# Reshaping a minibinder against the ribosomal silencing factor RsfS

Our target was RsfS, the ribosomal silencing factor, from a gammaproteobacterium. Its binding site spanned several strands, the loops beside them and a helical stretch near the end of the chain.

The target sequence: MKTRDLLELSLSALNEVKGKDISCLEVSELTDLTDFMVIVTGNTIRQVRALADNLIVSAKRNDVKIIGVEGYSEGDWTLVDLGDLVVHIMLPEARKFYDLEKLWAIHLRADTDQDF

The starting design, a helical minibinder of 94 residues: SNRAFGLVAFVLVHNRKILTKLKEKLKEKEEEGSEEAKKEAEKLKKKIEVVKELLKEAEEVKEKLRSGEIESNEETMAYIMYLGISAQAVYNSN

In silico complex, binder last:
């Protein structure tokens, strides 16, 4: 499946469960680990789980391999790794607290020098 | 709040992606077979071992947070960041 088709599939799955404030960032020029970062808000832990569930079901129906899922049971920040796309499903407070662009910049610029 | 859980989830995904990418690069160099490719393959094997250990440590932090053995505080979050930053630094190294 082409990356753009995966993105469209994923956005549709998130919208079906009424995911809020969907942000899509193309990161292929910043890292070779993935192409897109999608960030979506669920207002409750139950909605965060429902967003993750529908995304996973939709991906499986279209023969997309789920590389990994983290944070599902905790529920305030769930990550779904679909390979060329990583989806971050977050409560509003988690999304405000974490600055994901800053987090990515720190990790992408890390080198062998131990001065952090 | 359990802020450290979100951060360890991020680092687990991040370090697993690094590990996967290193293994893909290793396979490519092993298929090339030149003396330069062999030298690069040995570097990649060493990187893979370091990232595996960083990933194992992140998985242990996750379990300790779940059990309550450690708390979600600034020290714990700094350690989790260290595990992610170190894996990326290994990935970026020559």
């Amino acid at each position: 499946m082409k990356t753009r088709d995966l993105l469209e599939l994923s956005l549709s799955a998130l919208n079906e469960v009424k995911g809020k404030d969907i942000s899509c960032l193309e990161v292929s020029e910043l890292t070779d680990l993935t192409d897109f970062m999608v960030i979506v808000t669920g207002n409750t832990i139950r909605q965060v789980r429902a967003l993750a569930d529908n995304l996973i079901v939709s991906a499986k129906r279209n023969d997309v391999k789920i590389i990994g899922v983290e944070g599902y049971s905790e529920g305030d920040w769930t990550l779904v790794d679909l390979g060329d796309l990583v989806v971050h499903i977050m409560l509003p407070e988690a999304r405000k607290f974490y600055d994901l662009e800053k987090l990515w910049a720190i990790h992408l610029r890390a080198d062998t020098d131990q001065d952090f | 709040s359990n802020r450290a859980f979100g951060l360890v989830a991020f680092v687990l995904v991040h370090n697993r992606k690094i590990l996967t990418k290193l293994k893909e690069k290793l396979k490519e160099k092993e298929e090339e077979g030149s003396e330069e490719a062999k030298k690069e393959a040995e570097k990649l094997k060493k990187k893979i071992e370091v990232v595996k250990e960083l990933l194992k440590e992140a998985e242990e932090v996750k379990e300790k947070l779940r059990s309550g053995e450690i708390e979600s505080n600034e020290e714990t979050m700094a350690y989790i960041m260290y595990l992610g930053i170190s894996a990326q630094a290994v990935y970026n190294s020559n």

On the target's strands, Trp77, Leu79, Val86 and His88 lay alongside the acidic Glu70 and Asp81. A loop supplied Asp32 and Leu33, and the helical stretch offered Phe97, Tyr98, Leu103 and His107. The binder met this surface mostly with its first helix, helped by the second and third.

Every structure and outcome here was computed, and none was measured in a lab. A script chose the replacements, and each design was built from, and compared with, the best design so far.

## K62Q

We began in the binder's second helix, where Lys62 formed a salt bridge with the target's Glu70. After K62Q, predicted binding improved greatly.

Gln62 hydrogen-bonded to the same glutamate, while the binder's Met81 and Ile85 lost contact with the target's His107. Since the binder's Arg16 already paired with that glutamate, a neutral donor may have suited it better than another positive charge. K62Q was carried forward.

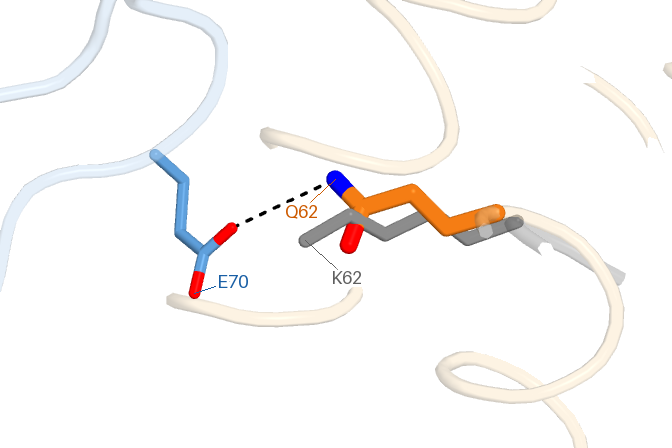
K62Q beside the target's Glu70, with the old side chain in gray, the new one in orange and target residues in blue. Here and below, any dashes link polar atoms that lie close in one sampled model; some don't hold up in repeat predictions, and the text doesn't count them.

## R16H

Next came Arg16 itself, in the binder's first helix, with its salt bridge to the target's Glu70. For R16H, the model predicted severely impaired binding.

The binder could no longer be placed reliably. Histidine is shorter and mostly uncharged, so it probably could not stand in for arginine in that ion pair. Arg16 stayed.

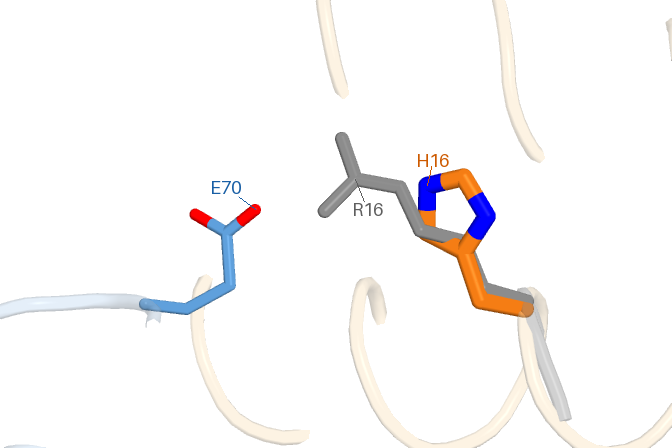
R16H, laid onto the earlier design's pose, beside the target's Glu70.

## F10G/R66K

The binder's Phe10 rested against the target's Trp77, Leu79, His88 and Leu103, and its Arg66, in the second helix, paired with the target's Glu74. F10G/R66K was expected to be highly detrimental to binding.

No dependable arrangement of the complex emerged. Glycine removes the ring and tends to weaken a helix, making it the likelier culprit, though the milder lysine replacement could have contributed. Neither was kept.

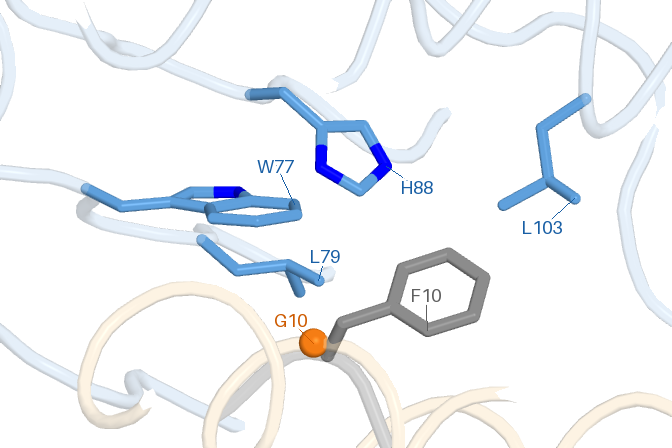
F10G with the target's Trp77, Leu79, His88 and Leu103.

## H14Y

One turn along the binder's first helix, His14 only grazed the target's Leu33. After H14Y, modelled binding improved.

Tyr14 settled against the target's Val86 and His88 and hydrogen-bonded to the latter, while the binder's Met77 picked up the target's Phe97. The longer, hydroxyl-tipped ring apparently reached strand surface that histidine had left unused. H14Y joined K62Q.

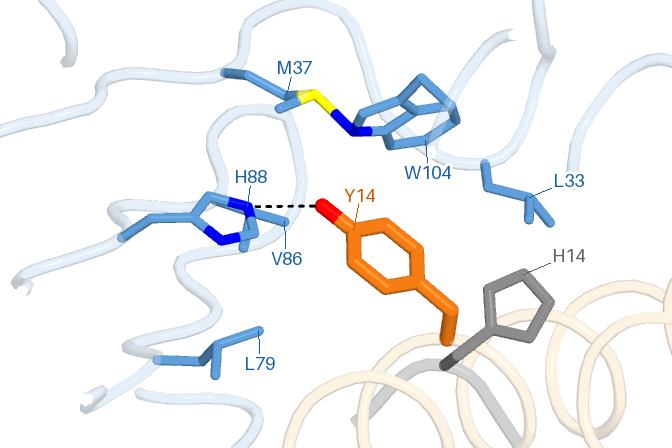
H14Y among target residues including Leu33, Val86 and His88.

## F5N/A9K

Early in the binder's first helix, Phe5 leaned on the target's Glu74 and Ala9 on its Glu70. The model's verdict on F5N/A9K was strongly impaired binding.

Asn5 had no lasting partner. Lys9 reached the target's Gly71 and Leu79, formed a salt bridge with Asp76 and bonded to the Trp77 backbone, but the binder's Phe10 lost the target's Leu79. Perhaps the long lysine disturbed neighbouring packing, although losing the ring at position 5 may also have mattered. Both were dropped.

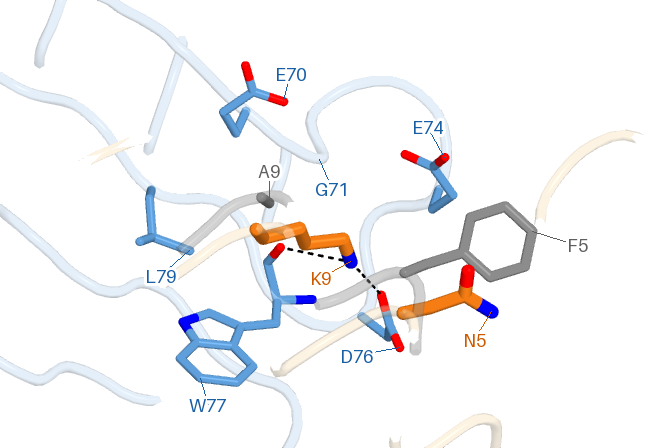
A9K and F5N near the target's Glu70, Glu74, Asp76 and Trp77.

## R3Y/I18W

The binder's Arg3 touched the target's Phe97 and made a backbone hydrogen bond to Tyr98; farther along the same helix, Ile18 touched the target's Leu33. R3Y/I18W was predicted to be detrimental to binding.

Both new rings kept those contacts, with Tyr3 adding packing against the target's Tyr98 and Trp18 against its Leu108. However, the binder's Val13 lost the target's Asp81, and its Tyr91 lost the target's Leu33. The added bulk may have displaced useful neighbours, and the pair was set aside.

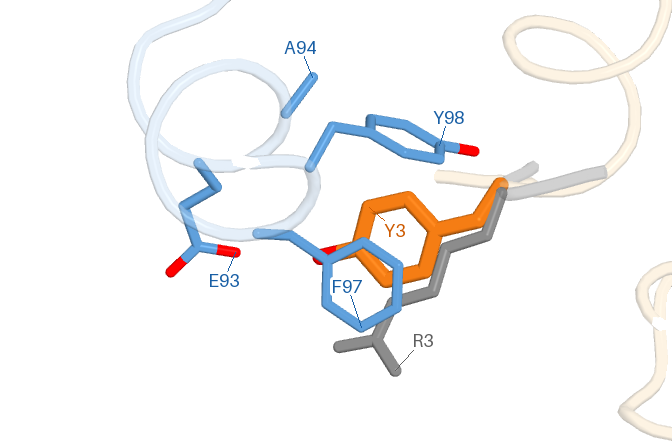
R3Y with the target's Glu93, Ala94, Phe97 and Tyr98.

## K21Q/Y91L

The binder's Lys21 lay against the target's Asp32, while Tyr91, in its third helix, hydrogen-bonded to that aspartate and covered both it and the neighbouring Leu33. After K21Q/Y91L, computed binding deteriorated.

Gln21 and Leu91 merely brushed this target loop. Its aspartate had lost a nearby positive charge and a hydroxyl partner, either of which could explain the decline. Neither replacement was retained.

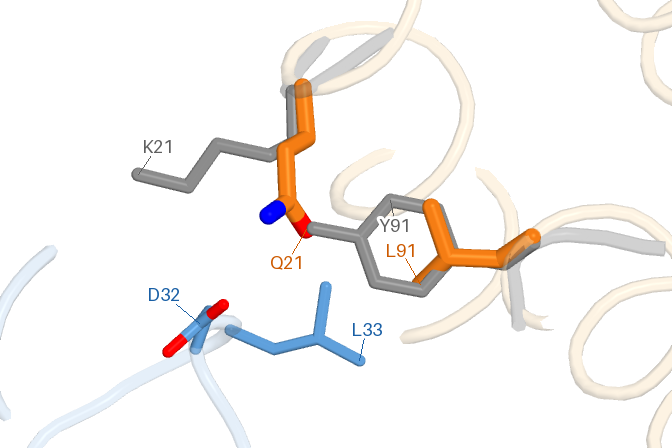
Y91L and K21Q beside the target's Asp32 and Leu33.

## F5V/F10R

Back in the binder's first helix, Phe5 touched the target's Glu74, and Phe10 sat among the target's Trp77, Leu79, His88 and His107. For F5V/F10R, the prediction was greatly impaired binding.

The model could not settle on a placement. Putting a charge into a largely nonpolar patch was plausibly costly, but this design could not separate that from the effect of valine. Both phenylalanines stayed.

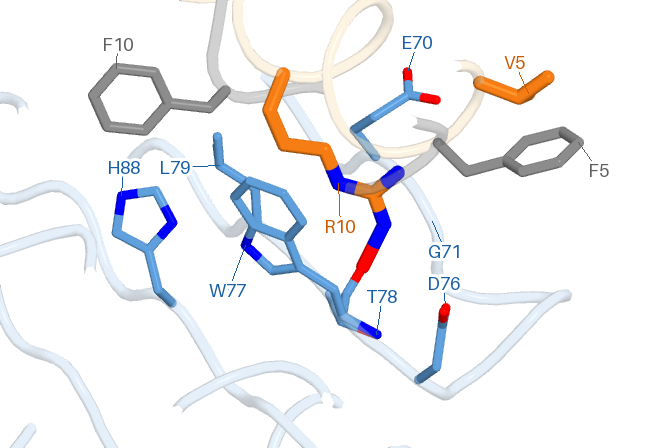
F10R and F5V with target residues including Trp77, Leu79 and His88.

## R16Y/M81S

The binder's Arg16 paired with the target's Glu70, and Met81, in its third helix, rested on the target's Leu103. R16Y/M81S was expected to harm binding.

Tyr16 lay against the target's Ile67 instead, and Ser81 only skimmed the target's His107. The missing salt bridge was a likely cost, as with R16H, though lost methionine packing might have shared the blame. Both were discarded.

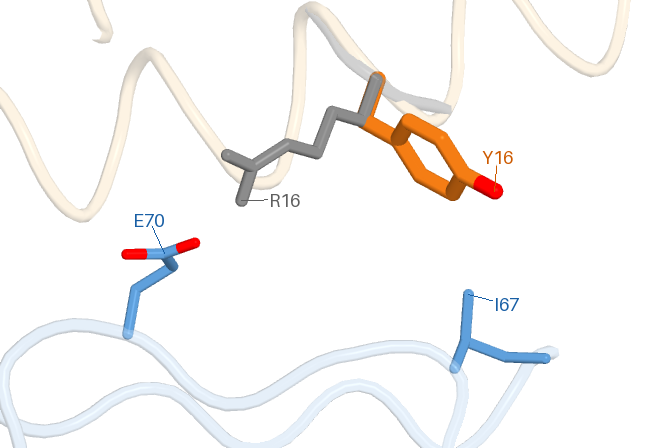
R16Y near the target's Ile67 and Glu70.

## F10Y/Q88M

The binder's Phe10 still contacted the target's Trp77, Leu79, His88 and His107, while Gln88, in its third helix, scarcely reached the target's Leu33, His107 and Leu108. After F10Y/Q88M, predicted binding improved.

Tyr10 kept the ring's partners, added the target's Leu103 and hydrogen-bonded to its His107. Met88 nestled against the target's Leu33, His107, Leu108 and Ala110, and the binder's Asn92 gained hydrogen bonds to the target backbone. The added hydroxyl, the greasier methionine or both could have been responsible. The pair was carried forward with K62Q and H14Y.

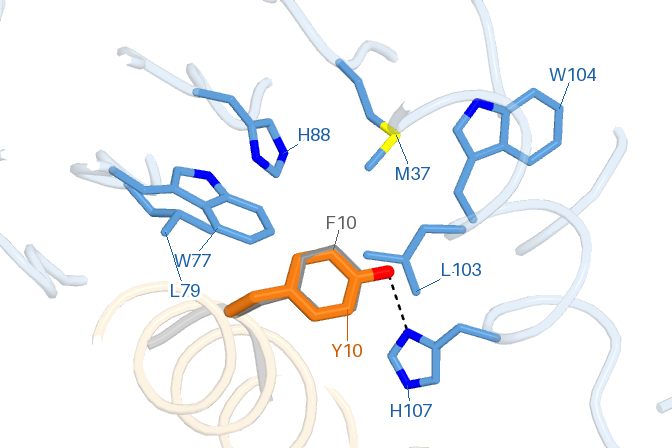
F10Y among target residues including Trp77, Leu79, His88, Leu103 and His107.

## A9V

The binder's Ala9 held its methyl group against the target's Glu70. For A9V, the model predicted sharply impaired binding.

Val9 additionally touched the target's Gly71 and Leu79, but the binder's Tyr10 lost that leucine, and its Leu12 and Gln62 lost the target's Glu70. This suggested a close fit, where even a small branched side chain could wedge the helix out of place. Ala9 stayed.

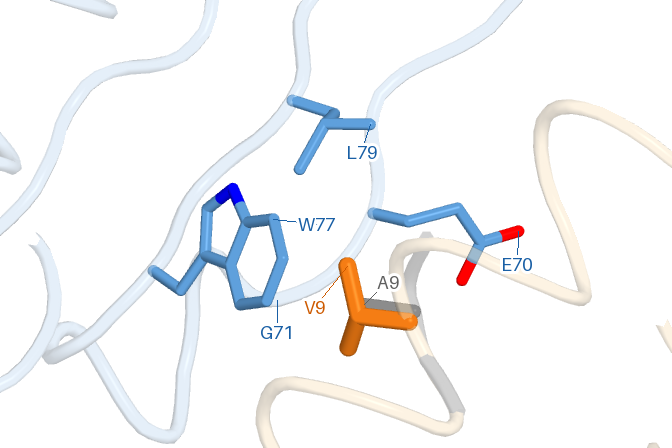
A9V with the target's Glu70, Gly71, Trp77 and Leu79.

## L12R/G84L

The binder's Leu12 lay against the target's Glu70, and Gly84, in its third helix, made a backbone hydrogen bond to the target's His107. L12R/G84L was predicted to be very damaging to binding.

Arg12 formed a salt bridge with the glutamate and Leu84 pressed against the histidine, which lost its hydrogen bond to the binder's Tyr10 and its contact with the binder's Tyr14. Leucine may have crowded the histidine, or arginine may have brought surplus charge to the glutamate. Neither was kept.

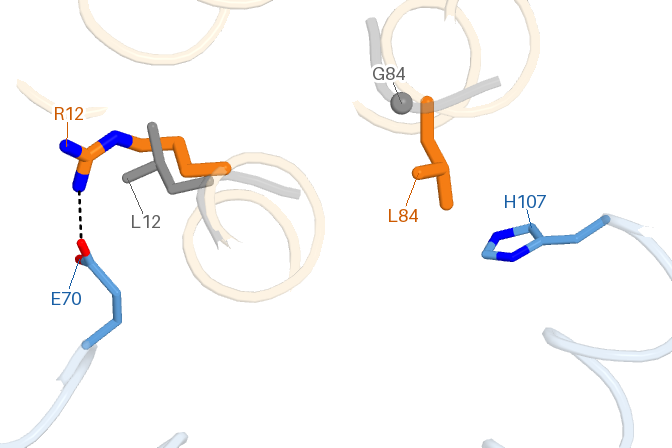
L12R and G84L with the target's Glu70 and His107.

## Y10R

The binder's Tyr10 touched the target's Trp77, Leu79, His88, Leu103 and His107, hydrogen-bonding to the last. After Y10R, modelled binding deteriorated.

Arg10 contacted the target's Glu70, Trp77 and Leu79 and bonded to the Trp77 backbone, but gave up His88, Leu103 and His107. A flexible, charged chain seemed less able than a ring to link the target's strands and helix. Tyr10 was retained.

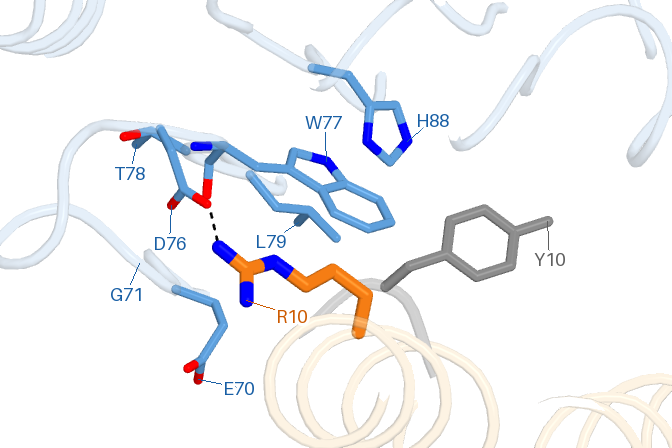
Y10R near target residues including Glu70, Trp77, Leu79 and His88.

## A9W

We returned to the binder's Ala9, still set against the target's Glu70. The computed result for A9W was heavily impaired binding.

Trp9 spread across the target's Glu70, Gly71, Glu74 and Trp77, while the binder's Phe5 and Gln62 lost their glutamate partners. As with valine and lysine, the larger residue gained contacts while others lost them, pointing again to a shortage of room. The replacement was dropped.

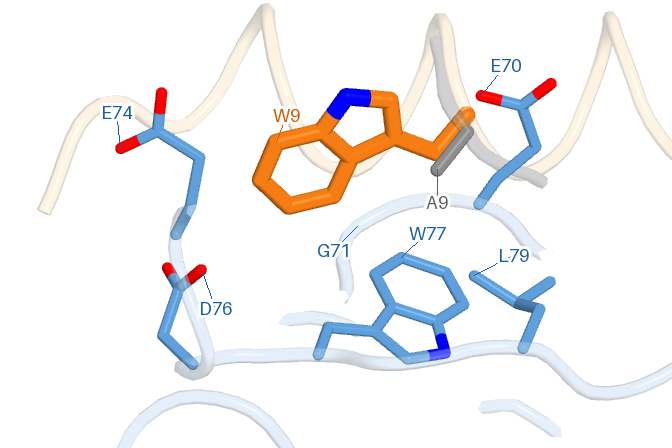
A9W with target residues including Glu70, Gly71, Glu74 and Trp77.

## N92K

Near the end of the binder's third helix, Asn92 hydrogen-bonded to the target backbone at Leu108 and Ala110. N92K was expected to be roughly neutral for binding.

Lys92 kept only the bond to the target's Leu108, and the binder's Lys21 and Met88 each shed some packing. This edge of the interface was apparently forgiving, but the best design so far kept Asn92.

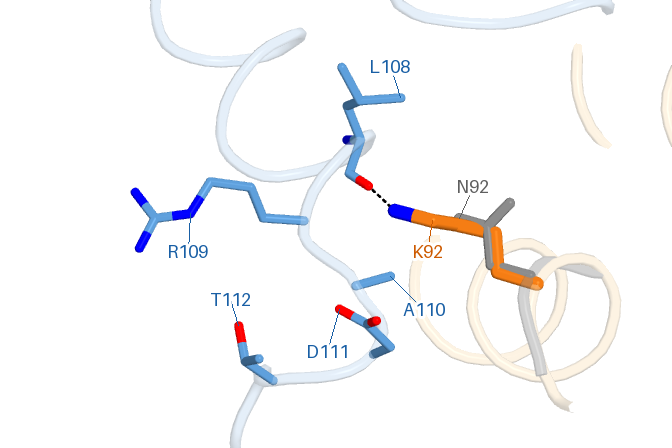
N92K beside the target's Leu108, Arg109, Ala110, Asp111 and Thr112.

## V13L

In the binder's first helix, Val13 rested on the target's Glu70 and Leu79. After V13L, predicted binding remained comparable.

Leu13 also reached the target's Asp81 and Val86, while the binder's Gln62 lost its hydrogen bond to the target's Glu70. The gain and loss may have cancelled, and Val13 stayed.

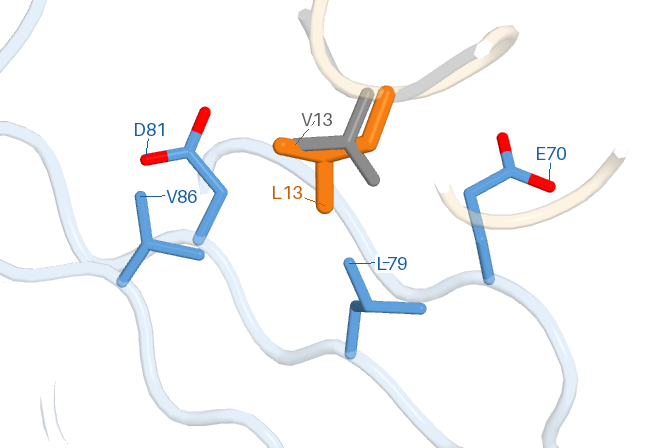
V13L with the target's Glu70, Leu79, Asp81 and Val86.

## M88P

The binder's Met88 lay among the target's Leu33, His107, Leu108 and Ala110. For M88P, the model indicated impaired binding.

Pro88 touched only the target's His107, and the binder's Ala89 lost the target's Ala110. Proline lacks methionine's reach and the backbone NH that a helix uses, so both packing and local shape may have suffered. Met88 was kept.

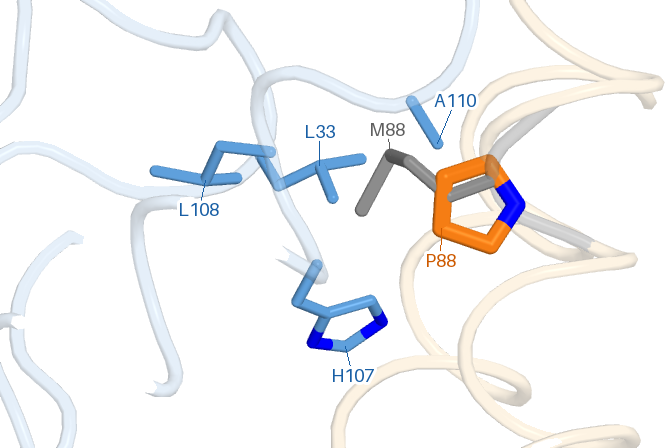
M88P with the target's Leu33, His107, Leu108 and Ala110.

## F5Y/I85M

The binder's Phe5 leaned on the target's Glu74, while Ile85, in its third helix, made only glancing contact with the target's Ile106, His107 and Ala110. F5Y/I85M was predicted to make little difference to binding.

Tyr5 kept the same partner, and Met85 engaged those target residues more fully, along with the target's Phe116. The contacts did not explain why this brought no gain. Neither replacement was adopted.

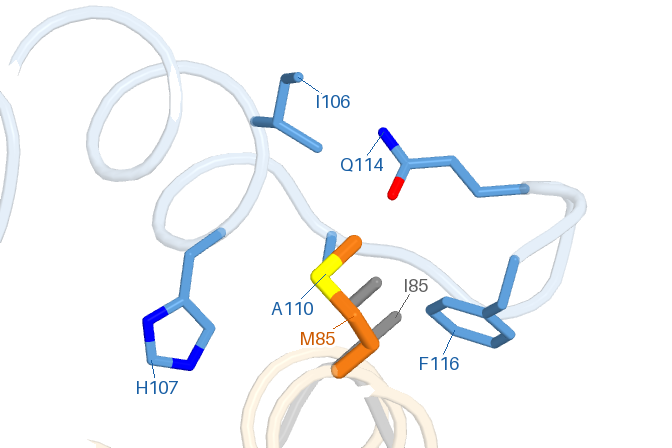
I85M near the target's Ile106, His107, Ala110, Gln114 and Phe116.

## R3V/A9K

The binder's Arg3 touched the target's Phe97 and made a backbone hydrogen bond to Tyr98, while its Ala9 met the target's Glu70. After R3V/A9K, computed binding deteriorated greatly.

Val3 preserved arginine's contacts. Lys9 again bonded to the target's Asp76 and Trp77 backbone, but the binder's Phe5, Leu7 and Lys17 all lost interactions. Given the other designs at position 9, crowding there was the likelier cause, though a cost from valine could not be excluded. Both were discarded.

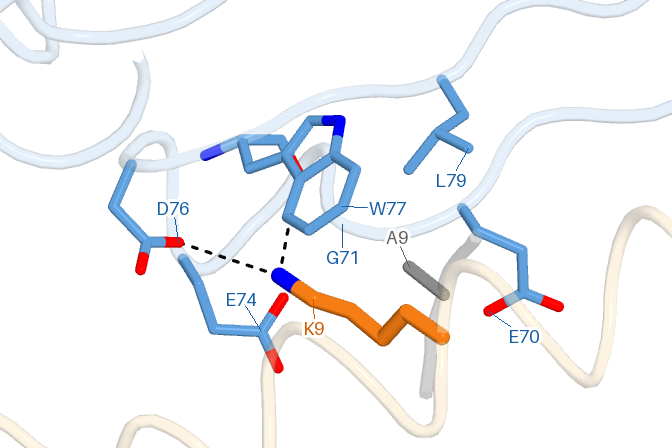
A9K with target residues including Glu70, Gly71, Asp76 and Trp77.

## F10Y/H14Y/K62Q/Q88M

The best design overall carried F10Y/H14Y/K62Q/Q88M. It was predicted to bind far better than the starting design, with a confidently modelled interface.

Its sequence: SNRAFGLVAYVLVYNRKILTKLKEKLKEKEEEGSEEAKKEAEKLKKKIEVVKELLKEAEEVQEKLRSGEIESNEETMAYIMYLGISAMAVYNSN

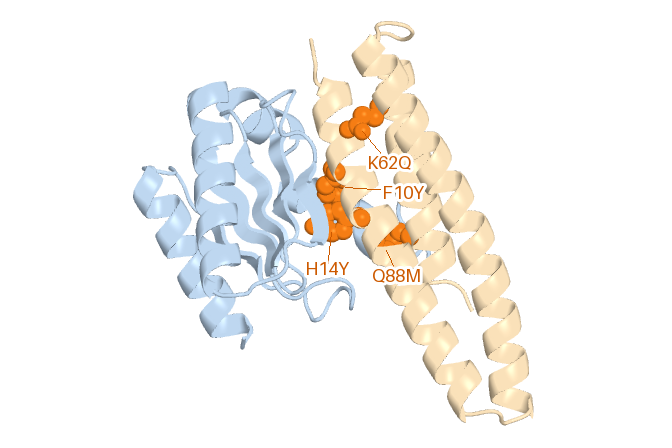
The whole final complex, with the target in pale blue, the binder in pale orange and the side chains that differ from the start as orange spheres.

So what did this target want? At the centre, the predictions favored aromatic rings at binder positions 10 and 14, covering the target's Trp77, Leu79 and Val86, with tyrosines hydrogen-bonding to its His107 and His88. Beside them, they favored a small alanine at binder position 9, while position 13 accepted valine or leucine. The target's Glu70 was best served by arginine at binder position 16 and neutral glutamine at 62.

Farther out, the predictions favored methionine at binder position 88, spanning the target's Leu33 and Leu108. On the less certain evidence of paired replacements, they also favored keeping the binder's Lys21 and Tyr91 against the target's Asp32 loop, and its Gly84 beside the target's His107. Binder positions 85 and 92 tolerated the changes tried.

The things to avoid in the binder, by these predictions, were enlarging position 9, removing the ring at 10, giving up the salt bridge at 16 and putting proline at 88. A new contact, even a salt bridge, was no guarantee of better predicted binding, especially when neighbouring residues lost theirs.